# Shaping a nanobody against L-2,4-diaminobutyric acid acetyltransferase

The target is L-2,4-diaminobutyric acid acetyltransferase from Actinomycetes.

Target sequence: MTHSADHPSTPDKTAGAASDLDFRPPTMEEGAAMWRIARDSGTLDLNTSYAYLIMARDFAATSRVAVAAGEPVGFVLGYQRPTAPERLFVWQIAVDESQRGRRIAARLLDALLADLPHVTTLETTITADNAASQRLFASFAERHGASHHVGPLLTEAHFPDSGHGAELLHEISELRSDT

Starting nanobody, numbered sequentially rather than by an antibody scheme: EVQLVESGGGLVQPGGSLRLSCAASGRPISGYALAWYRQAPGKGRELVAGINRQGYTKYADSVKGRFTISRDNAKNTLYLQMNSLRPEDTAVYYCVAFQPSRFGILGFYEENVDYWGQGTLVTVSS

Predicted structure:
């Protein structure tokens, strides 16, 4: 869906497909859409449909969907660490391929952080050879003036399944340093 | 690191069939999404078919109903069965693999490919 701002009416300025997106907590039932987006990705890890439904219900407050024309087209799933609730762990971000080029993954992260004022640190894990994800989170840290530290967390040996690379911990801290 | 080696290309008449294989080494393919790309003479590379870790498939419109992608994780091998071949299917065919991820914009796009095979030539000509 597109529209033009060349009407003779008062200046308004939102235009294009980006202004038609709504970012909000998911409903439980939208876990089904999350599963389909992840499945249809081809390249994203797919959790069970049960996992998406439960996370959509129980972690709605720390998760967001991007909605276009009434349909979810992207999501971020995350949770606040129970023993350190100022720390938000980002589990997964997925964007439907039809929405390519709209920076939806970055916008999902920004929308989520804006709604969680008590979060001062974002955590995630990324394999060393995943340059695209590293760039996504480095850009997020930069936009928010945050510190970004990377260190070991999960080795290949921790994973009982073969073929899983090591996952490095990315800590993006000082997210609320606005003085 | 995974290495990918294609085989099974060759000369075939229009209407014929070929089966391409891609043998992987270095790491199990069970951890990767996989695809076939092709490049016709003088053209850019294009996606032919993709298959994710769970076996869901996607096909270019030009090959739907004629080509079938499959994977055999136990043999560490990806396949492309090509039926009803046409002269416009003439190309170098590449096996590709995509690193697993929990993040990102989705799809079997060329900029997301992590590993490329060296290619196998398919010629469809009388």
């Amino acid at each position: 869906m597109t529209h033009s701002a060349d009407h003779p009416s008062t200046p308004d300025k939102t235009a294009g497909a980006a202004s038609d997106l709504d970012f909000r907590p998911p409903t439980m039932e939208e876990g089904a859409a999350m599963w389909r987006i992840a499945r249809d990705s081809g390249t994203l890890d797919l959790n069970t449909s049960y996992a998406y439904l439960i996370m959509a219900r129980d972690f709605a407050a720390t998760s967001r969907v991007a909605v276009a024309a009434g349909e979810p087209v992207g999501f971020v799933l995350g949770y606040q660490r129970p023993t350190a609730p100022e720390r938000l762990f980002v589990w997964q971000i997925a964007v439907d391929e039809s929405q390519r080029g709209r920076r939806i993954a970055a916008r999902l992260l920004d929308a989520l952080l804006a709604d969680l004022p008590h979060v001062t640190t974002l955590e995630t894990t990324i394999t060393a050879d995943n340059a695209a994800s590293q760039r996504l989170f480095a850009s997020f840290a930069e936009r928010h003036g945050a510190s970004h530290h990377v260190g070991p967390l999960l080795t290949e040996a921790h994973f009982p399944d073969s073929g899983h690379g090591a996952e490095l911990l990315h800590e993006i801290s000082e997210l609320r340093s606005d003085t | 690191e995974v290495q990918l080696v294609e085989s099974g290309g060759g000369l075939v008449q229009p209407g014929g069939s070929l089966r391409l294989s891609c043998a992987a080494s270095g790491r199990p393919i069970s951890g990767y999404a996989l695809a076939w790309y092709r490049q016709a003479p003088g053209k850019g590379r294009e996606l032919v078919a993709g298959i994710n870790r769970q076996g869901y498939t996607k096909y270019a419109d030009s090959v739907k109903g004629r080509f079938t992608i499959s994977r055999d994780n136990a043999k560490n091998t990806l396949y492309l069965q090509m039926n009803s071949l046409r002269p416009e299917d003439t190309a170098v065919y590449y096996c590709v693999a995509f690193q697993p991820s929990r993040f990102g914009i989705l799809g079997f796009y060329e900029e997301n490919v992590d590993y490329w095979g060296q290619g196998t030539l398919v010629t469809v000509s009388s």

Every structure and every effect on binding described here is computed, not measured in an experiment.

## 1. R102G

R102, in the binder's CDR3 loop, forms a salt bridge with target E167, rests against D45, and hydrogen bonds to T125 and the backbones of W91 and I93. Glycine removes its whole side chain.

By the model's reckoning, R102G binds more weakly than the starting design, which remains the template, the best design so far. The variant cannot be placed reliably, so there are no new contacts to read. The likely cost is losing a long, positive side chain that reaches both an acid and backbone oxygens.

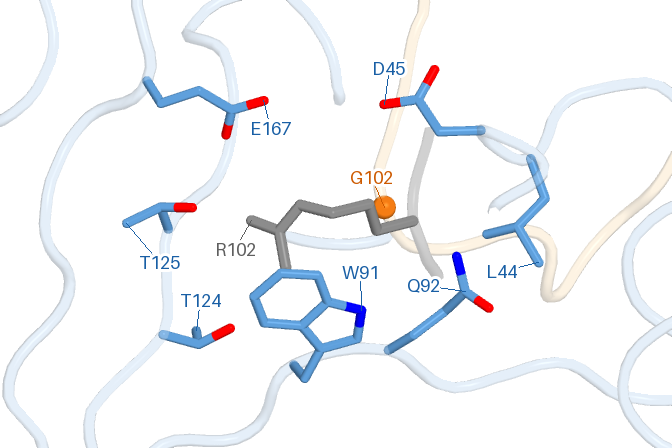
R102G, with the old side chain in gray, the new residue in orange, and target residues including D45, W91, T125 and E167 in blue. In every panel, a dashed line is a polar contact in that particular model; a bond that most other predictions lack is treated as absent in the text.

## 2. F103T

Next along CDR3, F103 sits in a partly hydrophobic pocket formed by target W91, Q92, I93, T124, S133 and F137. Swap in threonine and the binder is predicted to bind much like the template, so F103 stays.

T103 still touches target I93 and F137 and adds hydrogen bonding to S133. Nearby, binder G104 loses its backbone bonds to target I93 and V95, while binder G107 gains a bond to target T43. The gains may offset the losses.

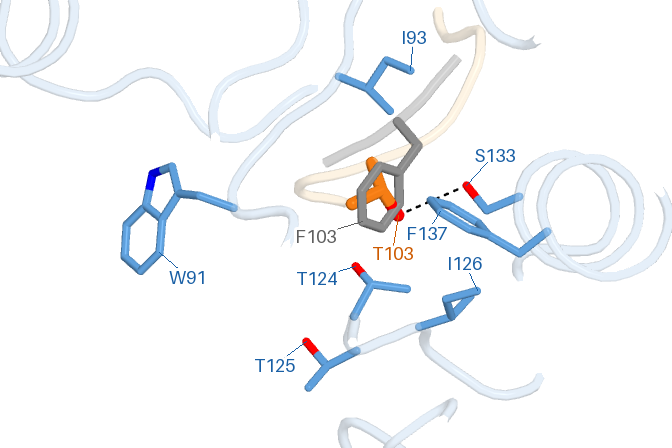
F103T among target residues W91, I93, S133 and F137.

## 3. Y109D

The ring of CDR3 residue Y109 lies against target E97 and R100. The mutation to aspartate is classed as enhancing predicted affinity, and this design becomes the template.

D109 forms a salt bridge with target R100, although it also sits near the like charge of E97. A negative charge beside the arginine seems to be worth more than the ring, even with some repulsion.

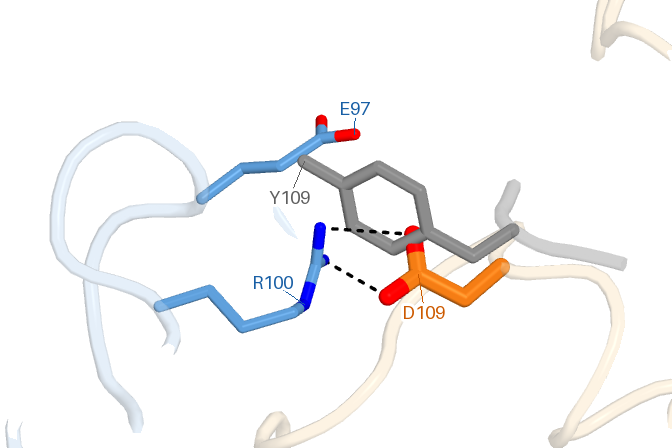
Y109D beside target E97 and R100.

## 4. L106G

L106, in CDR3, contacts target A132, and glycine takes that side chain away. The model rates L106G a stronger binder than the template, and the mutation is carried forward.

The G106 backbone hydrogen bonds to target R100, and binder R102, F103 and I105 pick up contacts with target D45, Q92 and V95, respectively. Glycine can adopt backbone angles that other residues resist, which may help the whole loop settle.

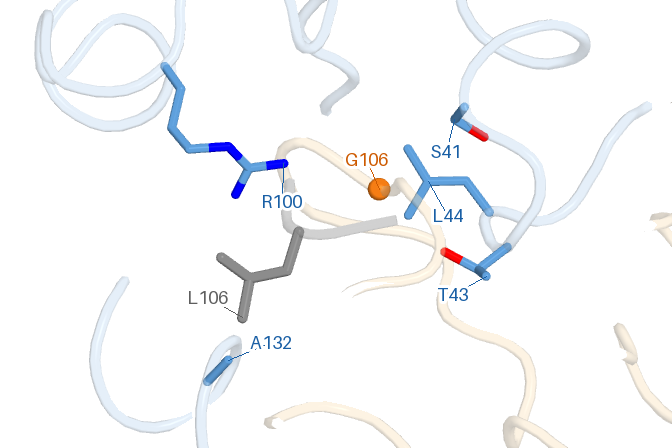
L106G with target S41, T43, R100 and A132.

## 5. G104W

G104 pairs the CDR3 backbone with the backbone of target strand residues I93 and V95. Put tryptophan here and the binder ends up far weaker in the prediction, so the template keeps glycine.

W104 presses against target S41, A94 and V95 and keeps the bond to I93, but not the one to V95. Binder N52, R102 and I105 also lose contacts. The large ring probably crowds a spot where the loop needs to lie close to the target.

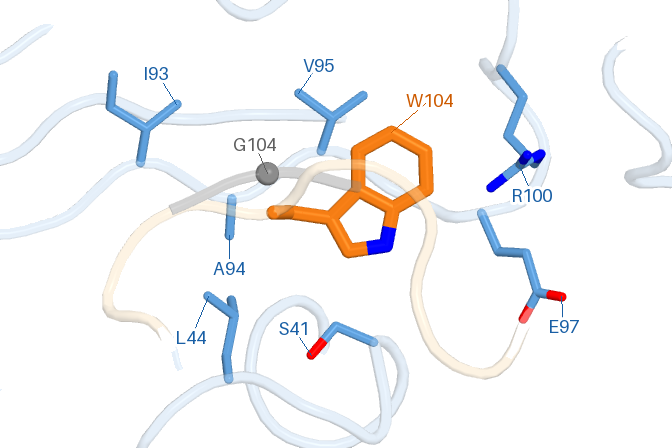
G104W next to target S41, I93, A94 and V95.

## 6. N52S

In CDR2, N52 hydrogen bonds to the backbone of target R39 and rests on G42. Shortening it to serine counts as strongly affinity-enhancing in the model, and N52S joins the template.

S52 keeps the contact with target G42 and gives up the bond to R39. Over in CDR3, G106 trades its bond to target R100 for backbone pairing with V95. A smaller residue may let the binder seat more comfortably, though the contacts alone do not explain so large a gain.

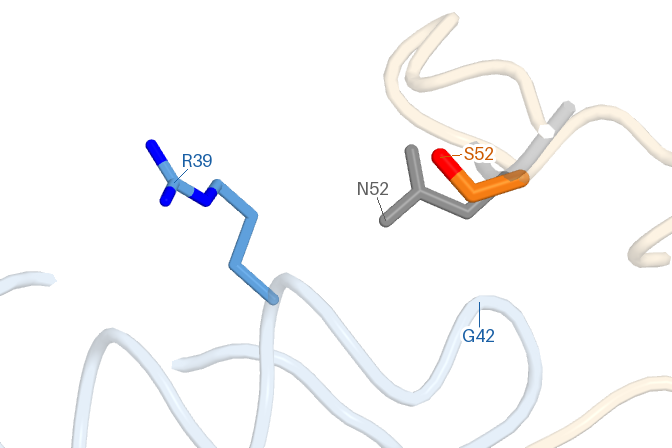
N52S facing target R39 and G42.

## 7. F98N

F98, near the start of CDR3, leans on target T43. Asparagine replaces its ring with a small polar amide. By the model's reckoning, F98N is a weaker binder than the template, and it is set aside.

N98 still touches target T43, and binder G106 regains its bond to target R100. Since the contact survives, its quality may be what changes: a ring is likely a better cover for threonine's methyl group than an amide.

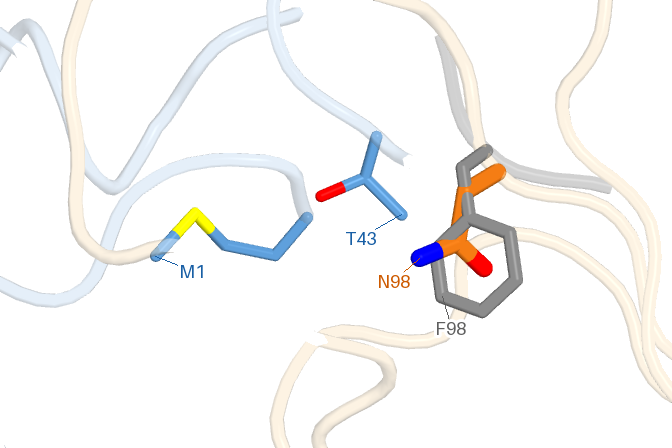
F98N with target T43 and M1.

## 8. F103D

In the current template, binder F103 nestles among target Q92, I93, S133 and F137. Swap in aspartate and predicted binding ends up far weaker, so phenylalanine stays.

D103 hydrogen bonds to target S133 and the I93 backbone, but binder S101, R102 and G106 lose bonds to target S133, I93 and V95, respectively. Small, polar threonine is tolerated here in design 2, so the likely problem is burying a negative charge beside hydrophobic side chains.

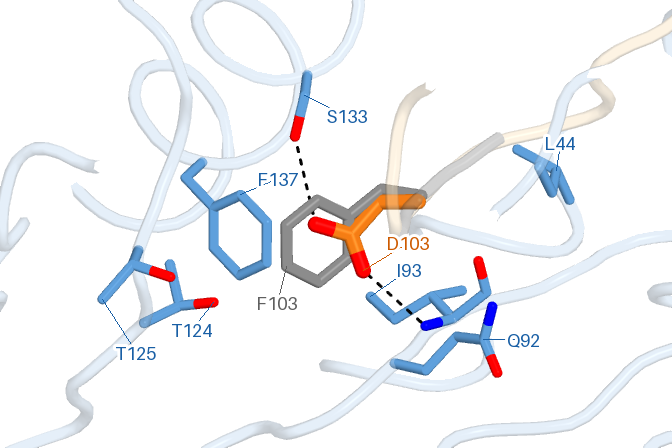
F103D among target Q92, I93, S133 and F137.

## 9. G106A

Binder G106 now pairs its backbone with that of target V95. Alanine adds only a methyl group. The prediction classes this mutation as strongly affinity-reducing, and the template is unchanged.

A106 keeps the bond and adds contacts with target S41, D96 and E97, while binder Y56 loses touch with target D40. These changes do not account for the drop. The loop may need a conformation that only glycine adopts easily.

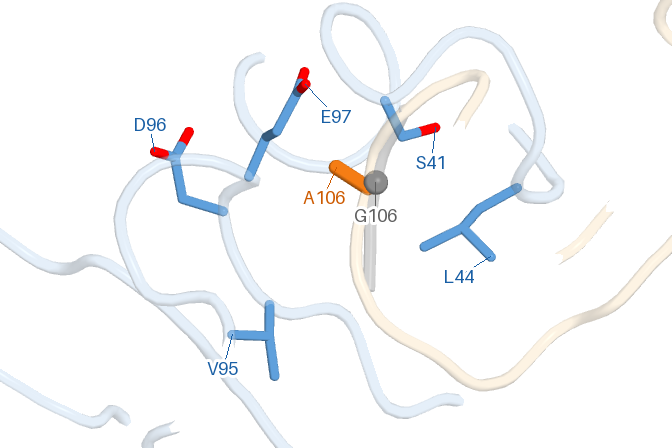
G106A near target S41, V95, D96 and E97.

## 10. G107K

G107, the next CDR3 residue, uses its backbone to hydrogen bond with target S41 and T43. With lysine here, the model expects a weaker binder than the template, so glycine is retained.

K107 lies against target E97 without forming a salt bridge, and the original bonds disappear. Binder G106 also switches its bonding from target V95 to T43. Adding a side chain seems to shift the loop out of its preferred alignment.

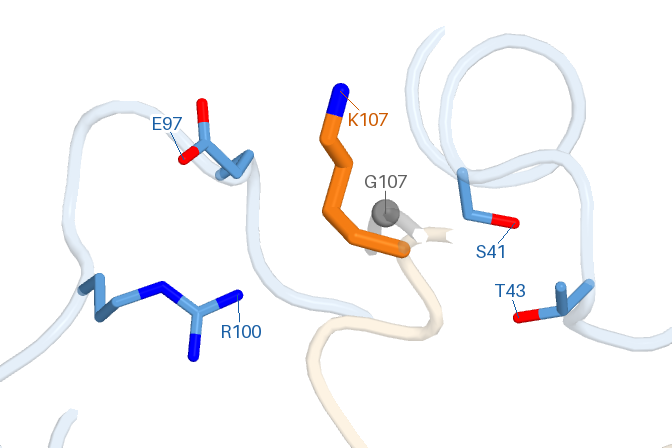
G107K with target S41, T43 and E97.

## 11. D114A

D114, late in CDR3, only grazes target D129. Trade it for alanine and the binder is computed to bind about as well as the template, which stays as it is.

A114 makes no lasting target contact. Elsewhere, binder R53 and Q99 gain contacts while binder Y56 parts from target D40. The two acids were probably too loosely associated for removing one to matter.

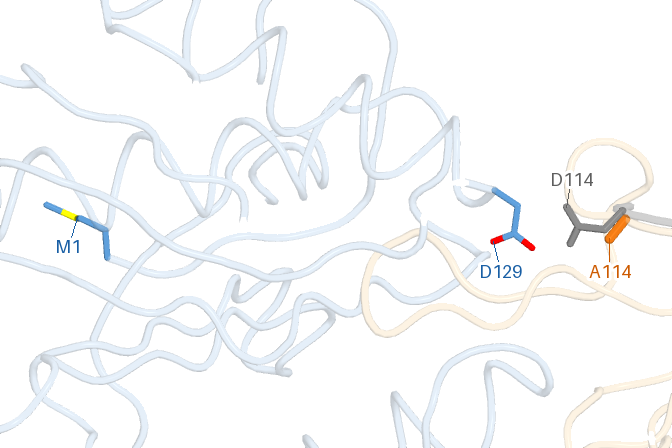
D114A with target D129 and M1.

## 12. N112L

N112, also in CDR3, has no consistent partner on the target. Its mutation to hydrophobic leucine is classed as neutral for predicted affinity and is not kept.

L112 just brushes target R100. The position likely lies too far toward the edge of the interface for a greasy side chain to bury useful surface.

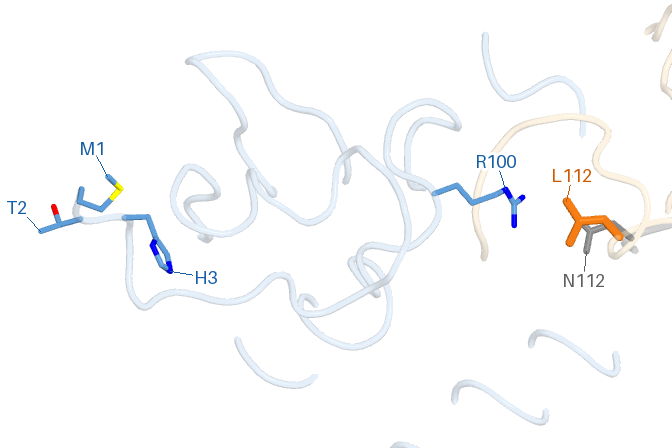
N112L with target R100, M1, T2 and H3.

## 13. P100M

The binder's P100, in CDR3, makes only glancing contact with target T43 and D45. Methionine is longer and more flexible. By the model's reckoning, P100M is about as good a binder as the template, so proline remains.

M100 settles against target T43, L44 and D45. The extra packing may be cancelled by the loss of proline's rigidity.

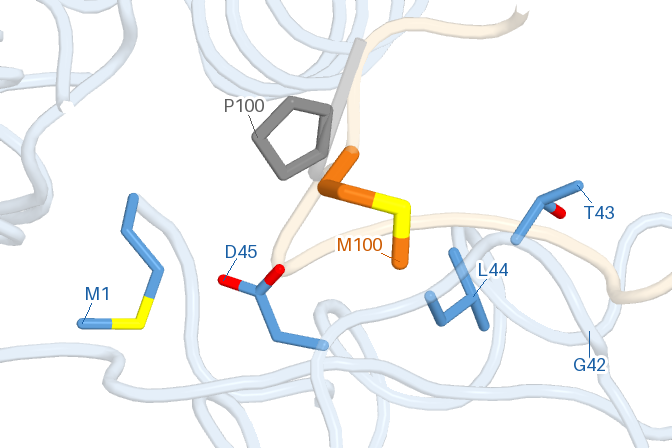
P100M alongside target T43, L44 and D45.

## 14. G106S

This design places a small polar side chain on binder G106, whose backbone bonds to target V95. With serine swapped in, the binder comes out far weaker in the model, and glycine stays.

S106 holds no stable contact with the target, and binder Y56 loses target D40. Leucine, alanine and serine all fare worse than glycine here despite their different sizes and polarities, which points to backbone freedom as the likely requirement.

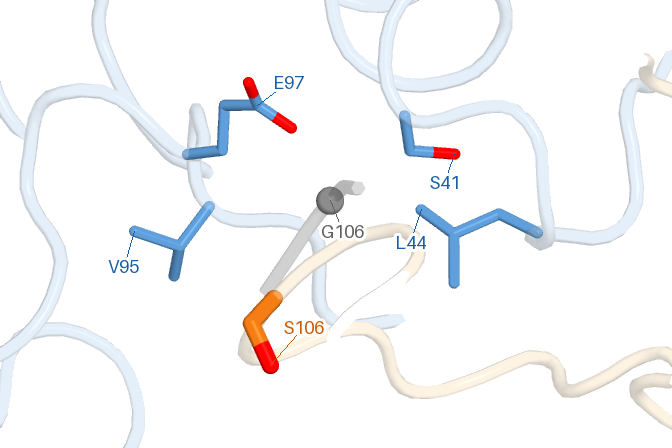
G106S near target S41, L44, V95 and E97.

## 15. D109E

Binder D109 forms a salt bridge with target R100, and glutamate carries the same charge one carbon farther out. The model puts this mutation in the affinity-neutral class, so the template keeps aspartate.

E109 rests against target R100 without the salt bridge and comes close to the like charge of E97. Having a negative charge near the arginine may matter more than the exact geometry of the pair.

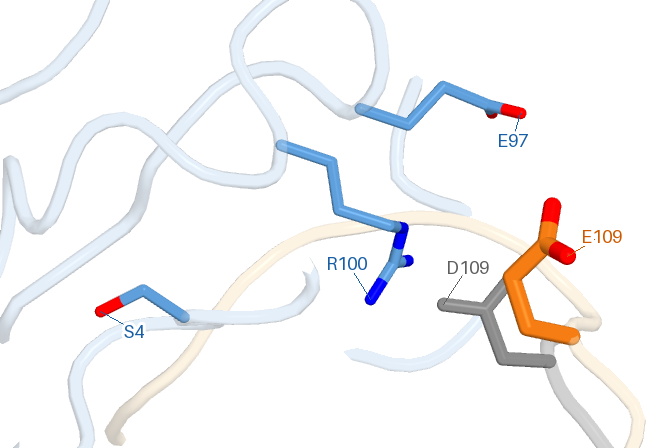
D109E beside target E97 and R100.

## 16. I105Y

I105, in CDR3, lies across target V95, E97 and R100. The tyrosine variant is predicted to be roughly as good a binder as the template, and it is not carried forward.

Y105 keeps contact with target V95 and R100. Binder E111 gains a salt bridge to that arginine, but binder D109 nears target E97 and binder G106 loses its bond to target V95. The site appears to have room for a ring, with the surrounding changes balancing out.

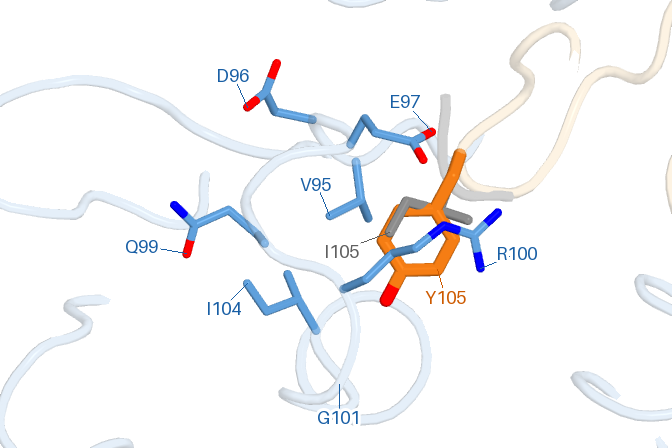
I105Y against target V95, E97 and R100.

## 17. S52F

S52, in CDR2, sits against target G42. Swap in phenylalanine and the expected binding is far weaker, so serine is kept.

F52 still touches target G42, and binder Y56 loses target D40, a loss that neutral designs also show. The contacts therefore say little. Serine outperforms both asparagine and phenylalanine, however, which suggests that space here is tight.

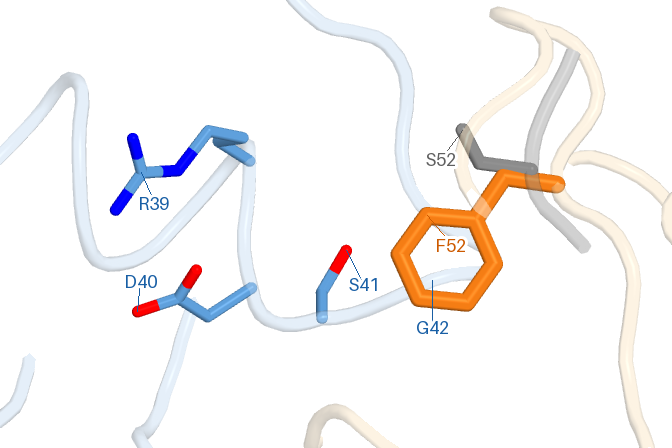
S52F facing target R39, D40, S41 and G42.

## 18. F108Q

The ring of CDR3 residue F108 covers target G42 and T43. Changing it to glutamine is classed as sharply reducing computed affinity, and the template stands.

Q108 touches target G42 and hydrogen bonds to its backbone but no longer reaches T43, and binder Y56 again loses target D40. A flexible amide is probably a poor substitute for a flat, nonpolar face lying on this loop.

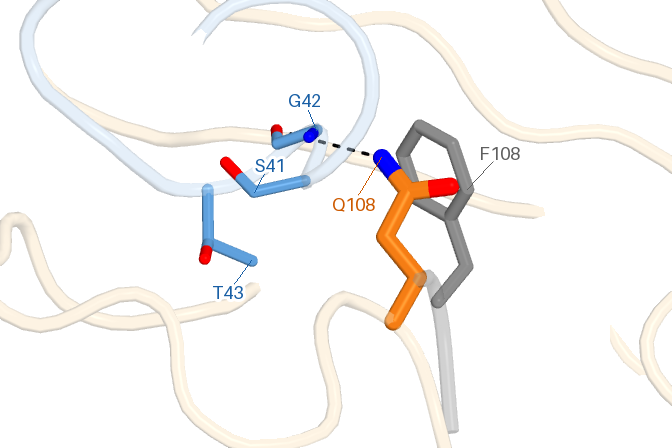
F108Q with target S41, G42 and T43.

## The best design

The top-ranked design carries N52S, L106G and Y109D. It is predicted to bind far better than the starting nanobody, and its interface is modelled with confidence.

Final sequence: EVQLVESGGGLVQPGGSLRLSCAASGRPISGYALAWYRQAPGKGRELVAGISRQGYTKYADSVKGRFTISRDNAKNTLYLQMNSLRPEDTAVYYCVAFQPSRFGIGGFDEENVDYWGQGTLVTVSS

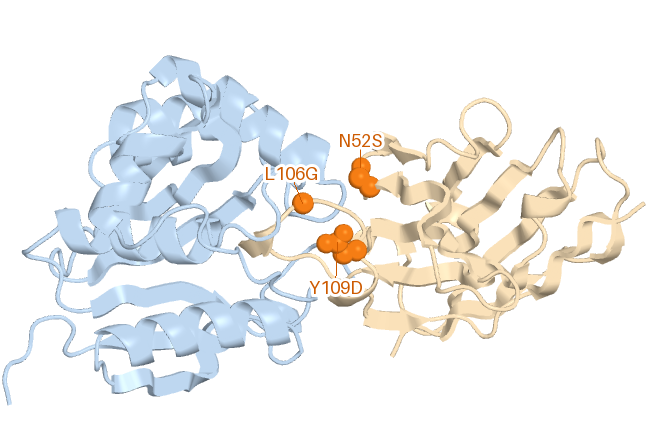
The whole final complex, with the target in pale blue, the binder in pale orange, and the changes N52S, L106G and Y109D as orange spheres.

## What this target wants from a binder

The predictions favor a CDR3 that lays its backbone along target I93 to V95 and against S41 and T43. Binder R102 anchors it by reaching target E167, and glycines at binder positions 104, 106 and 107 appear to allow the close fit. Every side chain tried at those glycine positions weakens predicted binding, even when it adds contacts.

Around target G42 and T43, the model prefers phenylalanine at binder positions 98 and 108 and a small serine at 52. Near target R100, it favors an acid at binder position 109, with aspartate and glutamate about equal. Binder position 103 accepts phenylalanine or threonine, 105 accepts isoleucine or tyrosine, and the mutations tried at 100, 112 and 114 make little difference.

On the binder, the predictions argue against removing the arginine at 102, burying a negative charge at 103, adding bulk at 52 or the loop's glycines, and trading the rings at 98 and 108 for polar amides.